# A nanobody against a protein adenylyltransferase

The site on this protein adenylyltransferase posed a mixed chemical problem. Leucine, alanine and valine side chains lay exposed along a helix, with charged residues around them and a strand edge alongside. A binder had to cover the greasy surface while accommodating those charges and backbone groups.

Target sequence: MEDLKKIIVPVLRRYGVRRAAVFGSFARGEAREDSDLDIIVEFEEGRSLLDLAGLKVELEDVLGRRVDVVTYGSLHPLLRERVLKEEKRIL

Starting nanobody sequence: EVQLVESGGGLVQPGGSLRLSCAASGSISSGYDSAWYRQAPGKGRELVAGITSGGSTEYADSVKGRFTISRDNAKNTLYLQMNSLRPEDTAVYYCAFAYIDYYYGKLTIYWGQGTLVTVSS

Backbone model:
């Protein structure tokens, strides 16, 4: 987790993310070498879908793994309970 | 599903111009943003230019004033006009369409297969 944060947090700050947490297998401590990273973020105001896409692209490039990115505002009800219960804040 | 096909790449001399096209086909929802990315060998993908669903544009600093992104919504086609090309612009160029998946709220990015641009003397 701490090594992951050292890689991720600088990228998040460059993209104007003011709040972020991991969820899914990384949050539960069940991640394998091939597990996707699930991350939920809150941007500063004035950010676009292109900013979210750029964040995903850069995180995948630096981590060498698939990253699924969700925003708090777009969190679907089917995911809401799980994400909010299990999330572990990283920014 | 959306399919994206890039065209217009090729070999060009420094100072030259190329126009890239990206035709989108298949089921595409409204409200997508689109962009051109490029990747040189051994490097990560770099945003070159983007255009939002509302028409706002952005450019990488390295291409500002030289490249122009545009979109024809009637044809679902994205364009990149590249002028004053430099050797540093050599890369595979990819188009990307991005939207939020309604059902799960996840970001989805559709990528083309890429078109090679080589700028050399």
């Amino acid at each position: 987790m701490e090594d992951l944060k050292k890689i991720i947090v600088p990228v998040l700050r460059r993209y104007g993310v003011r709040r972020a947490a991991v969820f899914g297998s990384f949050a539960r401590g069940e991640a394998r070498e091939d597990s996707d990273l699930d991350i939920i973020v809150e941007f500063e105001e004035g950010r676009s879908l292109l900013d979210l896409a750029g964040l995903k692209v850069e995180l995948e490039d630096v981590l060498g793994r698939r990253v699924d990115v969700v925003t708090y505002g777009s969190l679907h009800p089917l995911l809401r309970e799980r994400v909010l219960k299990e999330e572990k804040r990283i920014l | 599903e959306v399919q994206l096909v890039e065209s217009g790449g090729g070999l060009v001399q420094p100072g030259g111009s190329l126009r890239l096209s990206c035709a989108a086909s298949g089921s595409i929802s409204s409200g997508y943003d689109s962009a051109w990315y490029r990747q040189a060998p051994g490097k990560g993908r770099e945003l070159v230019a983007g255009i939002t669903s509302g028409g706002s544009t952005e450019y990488a600093d390295s291409v500002k004033g030289r490249f122009t992104i545009s979109r024809d919504n009637a044809k679902n086609t994205l364009y990149l006009q590249m002028n004053s090309l430099r050797p540093e612009d050599t890369a595979v160029y990819y188009c990307a369409f991005a939207y939020i998946d309604y059902y799960y709220g996840k970001l989805t990015i559709y990528w083309g297969q890429g078109t090679l641009v080589t700028v050399s003397s």

Numbering runs sequentially along each chain, not by an antibody scheme. All structures and binding outcomes here were predicted, and none was measured.

The nanobody began with its CDR3 loop against the target's helix and strand, and with CDR1 and CDR2 beside the target's Leu50. Each mutant was built on the best design so far and compared with it.

## I109V

With I109V, the complex was predicted to form less readily. The binder's Ile109, in CDR3, had rested against the target's Ala53 and Lys56. Valine is one carbon shorter and may have covered them less well, but the mutant gave no reliable pose in which to check. Ile109 stayed.

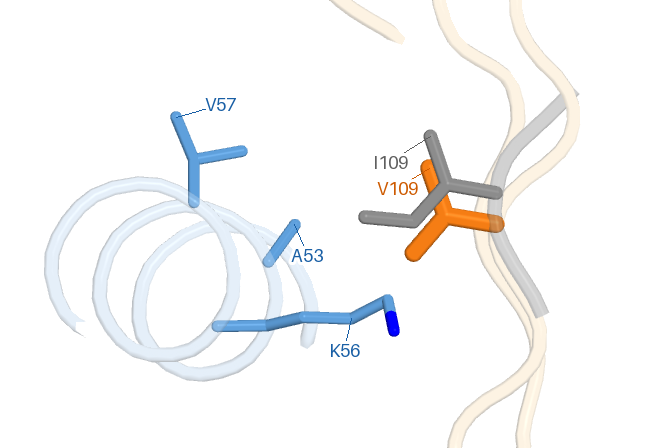
I109V beside the target's Ala53, Lys56 and Val57, with the old side chain in gray, the new one in orange and target residues in blue. The close-ups each come from a single predicted structure, whose polar contacts are dashed; the discussion ignores those that don't recur across predictions.

## Y99F

The binder with Y99F was predicted to outbind the best design so far. This CDR3 residue only grazed the target's Leu49, with or without its hydroxyl, so the contacts did not explain the gain. Phe99 was carried forward.

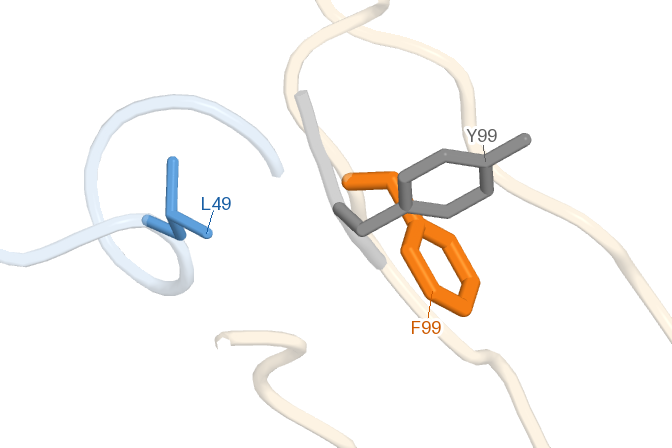
Y99F near the target's Leu49.

## L107R

Given L107R, the mutant was expected to fall far short in binding. The binder's Leu107, in CDR3, had nestled against the target's Leu52, Ala53 and Lys56, with a backbone-to-backbone hydrogen bond to Val69 on the strand. No dependable pose emerged for arginine, whose positive charge probably suited neither the greasy surface nor the neighboring lysine. It was dropped.

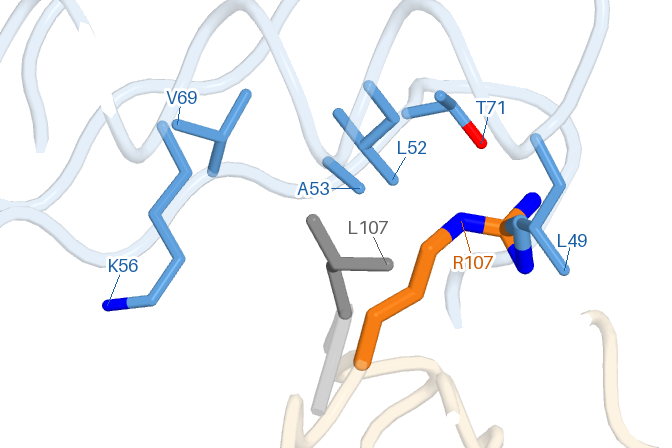
L107R among the target's Leu49, Leu52, Ala53, Lys56, Val69 and Thr71.

## G50Y

G50Y produced much looser predicted binding. The binder's Gly50, in CDR2, had lightly brushed the target's Leu50. The tyrosine mutant could not be placed with confidence, perhaps because a ring crowded the space that glycine left open. Gly50 remained.

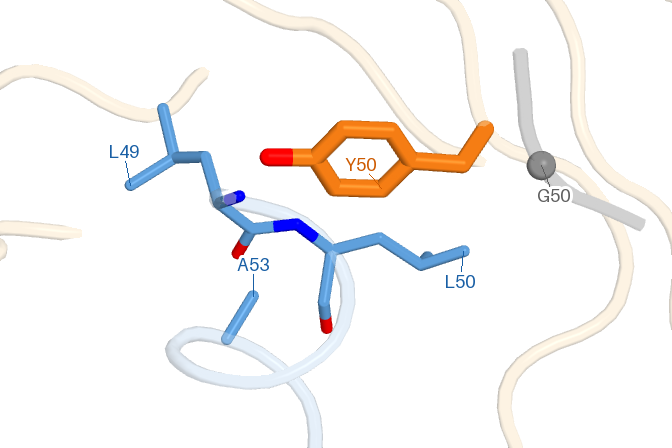
G50Y near the target's Leu49, Leu50 and Ala53.

## L107A

Under L107A, computed affinity fell sharply. Alanine still reached the target's Leu52 but lost Ala53, Lys56 and the backbone bond to Val69. This suggested that a larger side chain helped seat the loop so that its backbone could meet the strand. The substitution was discarded.

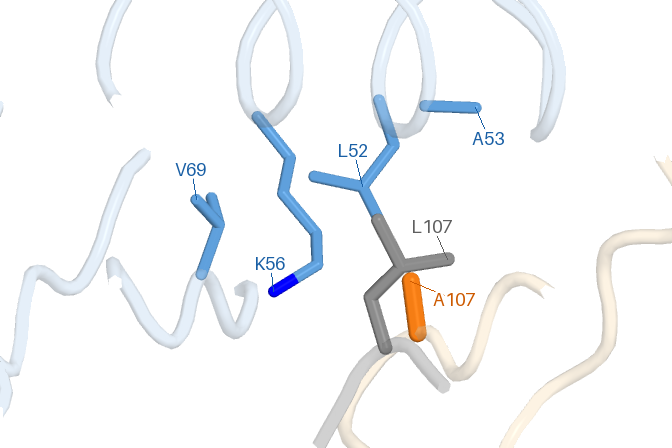
L107A with the target's Leu52, Ala53, Lys56 and Val69.

## G105N

Prediction placed G105N below the best design so far. The backbone of the binder's Gly105, in CDR3, had hydrogen-bonded to the target's Ser74. Asparagine instead bonded to that serine's backbone and leaned on Ser74 and His76, while the binder's Glu58 lost touch with the target's Leu50. The added local contact brought no net benefit, and glycine stayed.

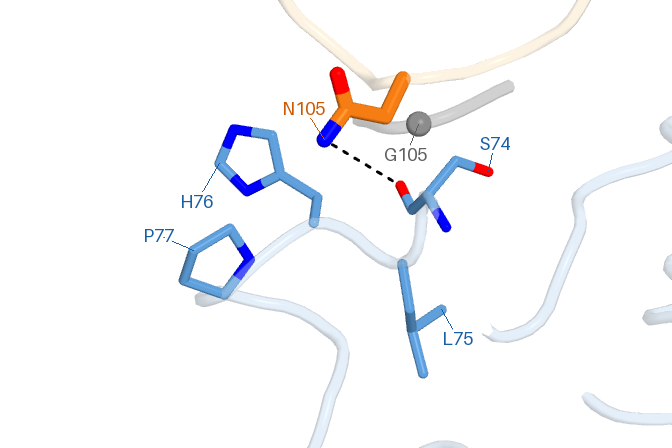
G105N beside the target's Ser74, Leu75, His76 and Pro77.

## G105T

With G105T, the complex was expected to form less readily. Threonine met the target's Leu75 and His76 but gave up the Ser74 hydrogen bond. The binder's Tyr102 gained contact with the target's His76, while its Tyr104 left the target's Leu79. Both replacements for Gly105 shifted contacts elsewhere, hinting that the loop relied on glycine's small size or backbone freedom. Gly105 was kept.

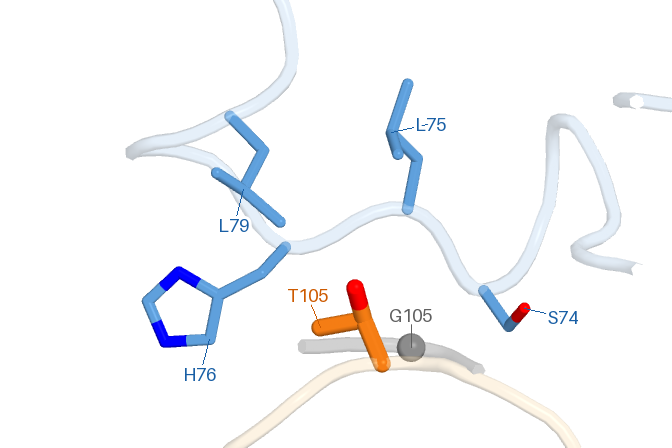
G105T beside the target's Ser74, Leu75, His76 and Leu79.

## L107V

The binder with L107V outperformed the best design so far in predicted binding. Valine preserved the contacts with the target's Leu52, Ala53 and Lys56 and the backbone bond to Val69, and it also touched Leu49. Valine favors extended backbones and is bulkier than alanine, so it plausibly both suited the strand pairing and filled the space. Val107 was adopted.

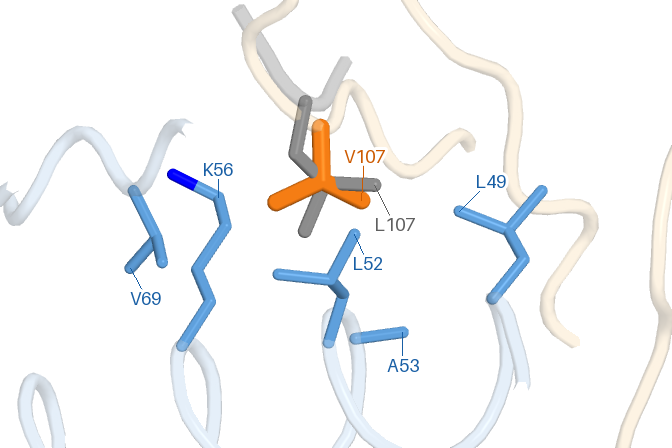
L107V among the target's Leu49, Leu52, Ala53, Lys56 and Val69.

## E58R

Given E58R, the mutant was expected to surpass the best design so far. The binder's Glu58, in CDR2, had lain against the target's Leu50 with its negative charge close to Asp51. Arginine kept the Leu50 contact, formed a salt bridge with Asp51 and hydrogen-bonded to Ser48. Turning repulsion into attraction was the likely benefit, and Arg58 was carried forward.

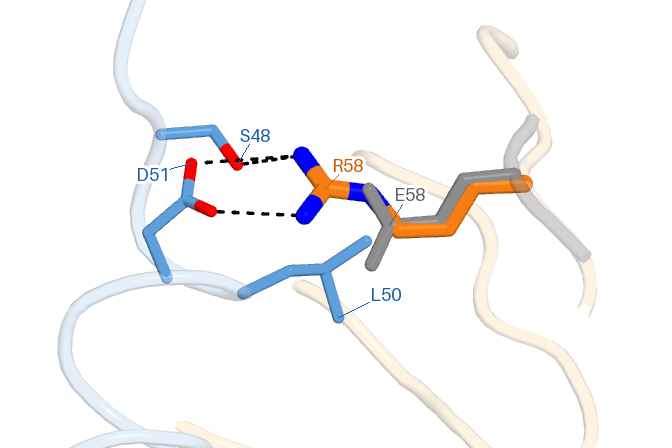
E58R with the target's Ser48, Leu50 and Asp51.

## D33I

D33I produced roughly equivalent predicted binding. The binder's Asp33, in CDR1, had touched the target's Leu49 and Leu50 and hydrogen-bonded to the Leu50 backbone. Isoleucine kept both leucine contacts without that bond. Elsewhere, the binder's Arg58 let go of the target's Ser48, and its Ala98 and Val107 left Leu49. A greasier side chain may have offset these losses. Asp33 stayed.

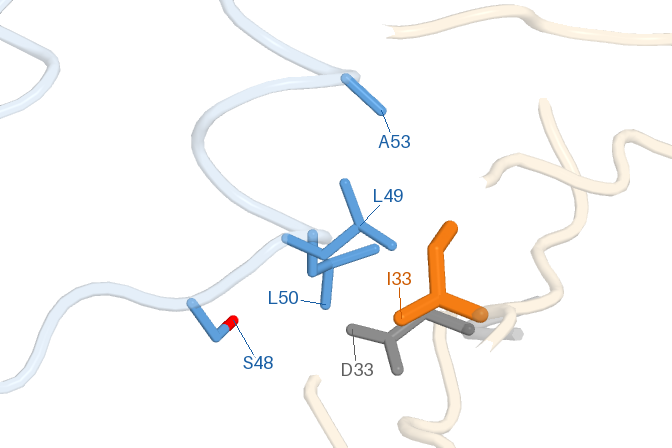
D33I near the target's Ser48, Leu49, Leu50 and Ala53.

## A35H/G50L/Y104S/G105K

Under A35H/G50L/Y104S/G105K, modelled affinity dropped steeply. The binder's His35, in CDR1, skimmed the target's Leu50 and Ala53, and the new leucine at binder position 50 pressed on the target's Leu50. In CDR3, Ser104 lost tyrosine's contact with the target's Leu79, and Lys105 touched Ser74 without the hydrogen bond. The binder also lost some of its hold on the target's Ser48 and Leu49. Replacing either glycine had hurt before, but no single substitution could be blamed here, and none was kept.

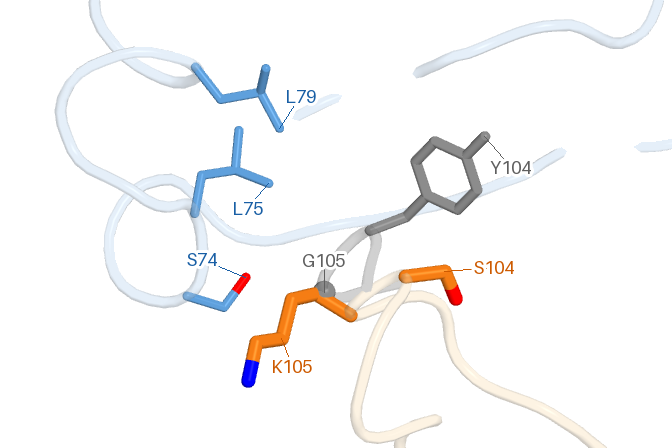
G105K and Y104S near the target's Ser74, Leu75 and Leu79.

## I100L

I100L came out about level with the best design so far in predicted binding. In CDR3, isoleucine had sat against the target's Leu49, whereas leucine lightly touched Leu49, Leu52 and Ser74. Either greasy shape seemed acceptable, and Ile100 was retained.

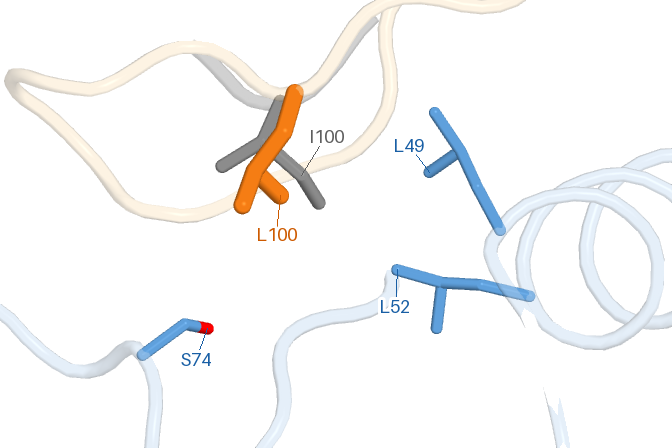
I100L near the target's Leu49, Leu52 and Ser74.

## I109V in the updated design

When I109V was made on the updated design, the complex was again predicted to form less readily. This time valine could be seen touching the target's Ala53 and Lys56, just as isoleucine had. Unchanged partners left the loss unexplained, though isoleucine's extra carbon may have fitted more snugly. Ile109 stayed.

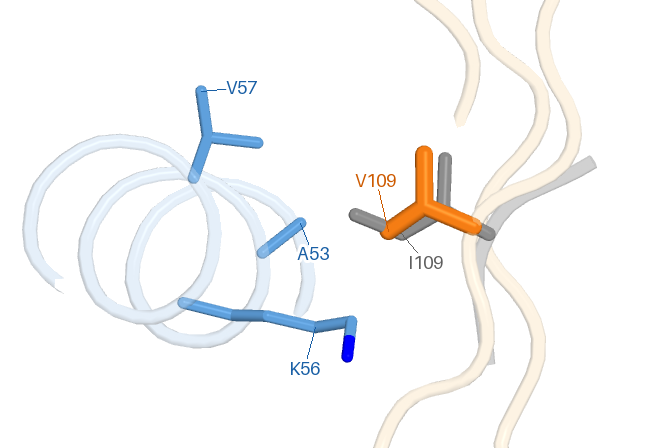
I109V beside the target's Ala53, Lys56 and Val57.

## D33E/S34E/R58E/Y103F

The binder with D33E/S34E/R58E/Y103F approximately matched the best design so far in computed binding. In CDR1, Glu33 bonded to the backbone of the target's Leu49 and Leu50, while Glu34, like serine, only grazed Leu50. Phe103, in CDR3, stayed at the fringe near the target's His76. The binder's Val107 traded the target's Leu49 for closer contact with Val69, and its Thr52 left the target's Leu50.

Glu58 gave up arginine's bonds and again put like charge beside the target's Asp51. Other changes may have compensated, but their effects could not be separated. The set was not adopted.

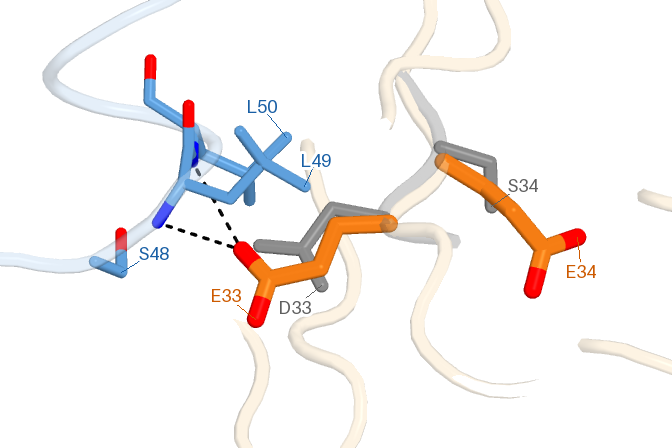
D33E and S34E near the target's Ser48, Leu49 and Leu50.

## Y104G

Given Y104G, the mutant was expected to roughly equal the best design so far in binding. Glycine lost the ring's contact with the target's Leu79 and merely skirted Val70, Ser74 and His76. That contact apparently contributed little, although Tyr104 was kept.

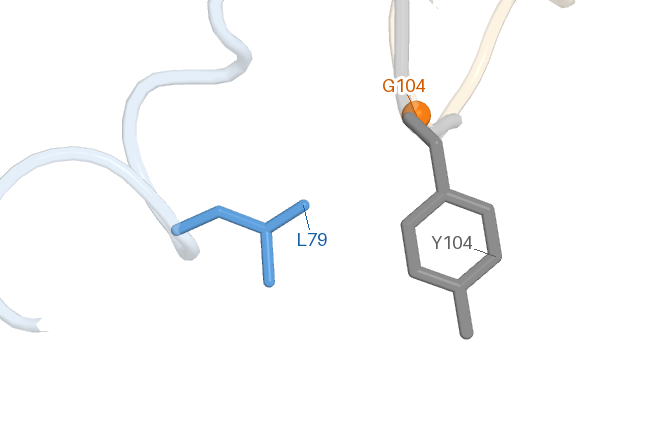
Y104G near the target's Leu79.

## A98I/I100L/Y103F/T108L

A98I/I100L/Y103F/T108L, all in CDR3, produced tighter predicted binding. Where the binder's Ala98 had touched only the target's Leu49, Ile98 spanned Leu49, Leu50 and Ala53. The binder's Leu100 held the target's Leu49, although its Val107 no longer did. Phe103 stayed peripheral, and position 108 made no lasting target contact before or after. Fuller coverage of the helix by Ile98 was a plausible cause, but it was never tested alone. All four were carried forward.

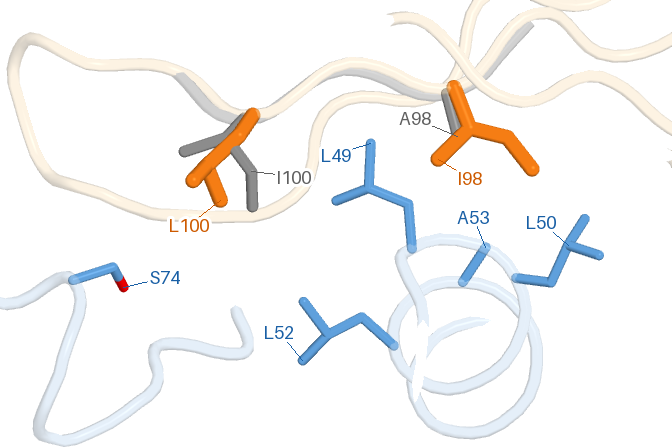
A98I and I100L with the target's Leu49, Leu50, Leu52, Ala53 and Ser74.

## G31N/R58E/V107L/L108I

Under G31N/R58E/V107L/L108I, predicted affinity moved downward. The binder's Asn31, in CDR1, lost glycine's faint contact with the target's Leu49, and Ile108 remained off the interface. Glu58 touched the target's Leu50 but replaced the Asp51 salt bridge with like charge, while Leu107 kept valine's partners. The binder's Phe103 settled on the target's His76, and its Ile98 left the target's Leu50. Undoing two earlier gains probably contributed, though neither reversal was isolated here. The set was rejected.

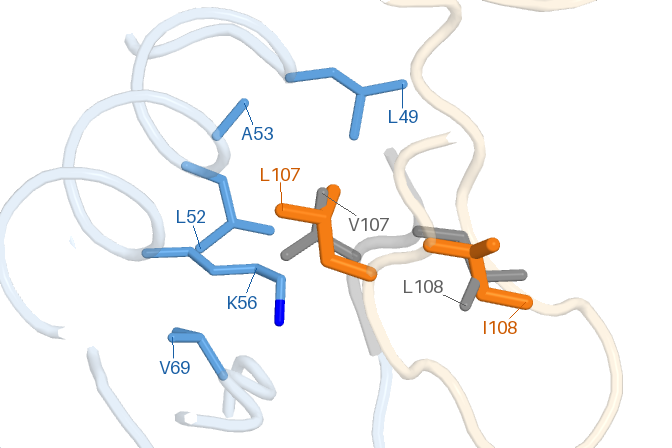
V107L and L108I near the target's Leu49, Leu52, Ala53, Lys56 and Val69.

## The resulting design

The best design overall carried E58R/A98I/Y99F/I100L/Y103F/L107V/T108L. It was predicted to bind far better than the start, with a confidently modelled interface.

Final sequence: EVQLVESGGGLVQPGGSLRLSCAASGSISSGYDSAWYRQAPGKGRELVAGITSGGSTRYADSVKGRFTISRDNAKNTLYLQMNSLRPEDTAVYYCAFIFLDYFYGKVLIYWGQGTLVTVSS

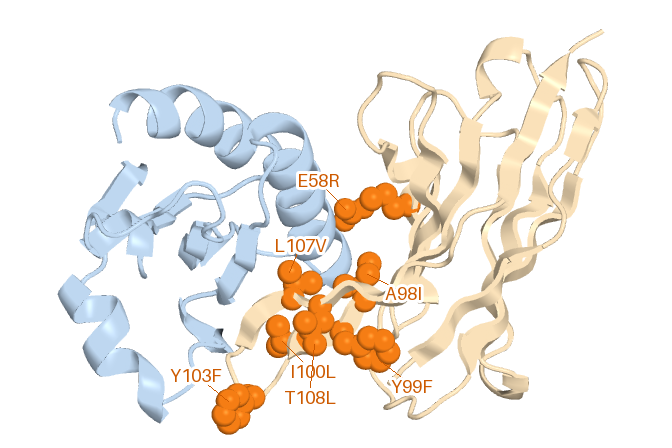
The final complex, with the target in pale blue, the binder in pale orange and side chains that differ from the start as orange spheres.

## What this target wants from a binder

The predictions favored medium-sized greasy side chains over the target's helix. Valine at binder position 107 covered Leu52, Ala53 and Lys56 while pairing with the Val69 backbone, and isoleucine was preferred to valine at 109. The binder's Ile98 and Leu100 covered the target's Leu49, although they arrived in a group. Phenylalanine was favored at 99 for unclear reasons.

Around this core, the predictions favored arginine at binder position 58, facing the target's Asp51, and glycine at 105, bonding to Ser74. Other contacts persisted without being tested. The binder's framework residues Tyr37, Arg45 and Trp111 covered the target's Val57, Arg45 also paired with Glu60 and Asp61, and the binder's Lys106 paired with the target's Asp68.

Binder positions 33, 100 and 104 tolerated the substitutions tried singly. The changes to avoid, by these predictions, were arginine or alanine at 107, shortening Ile109, and adding bulk at Gly50 or Gly105.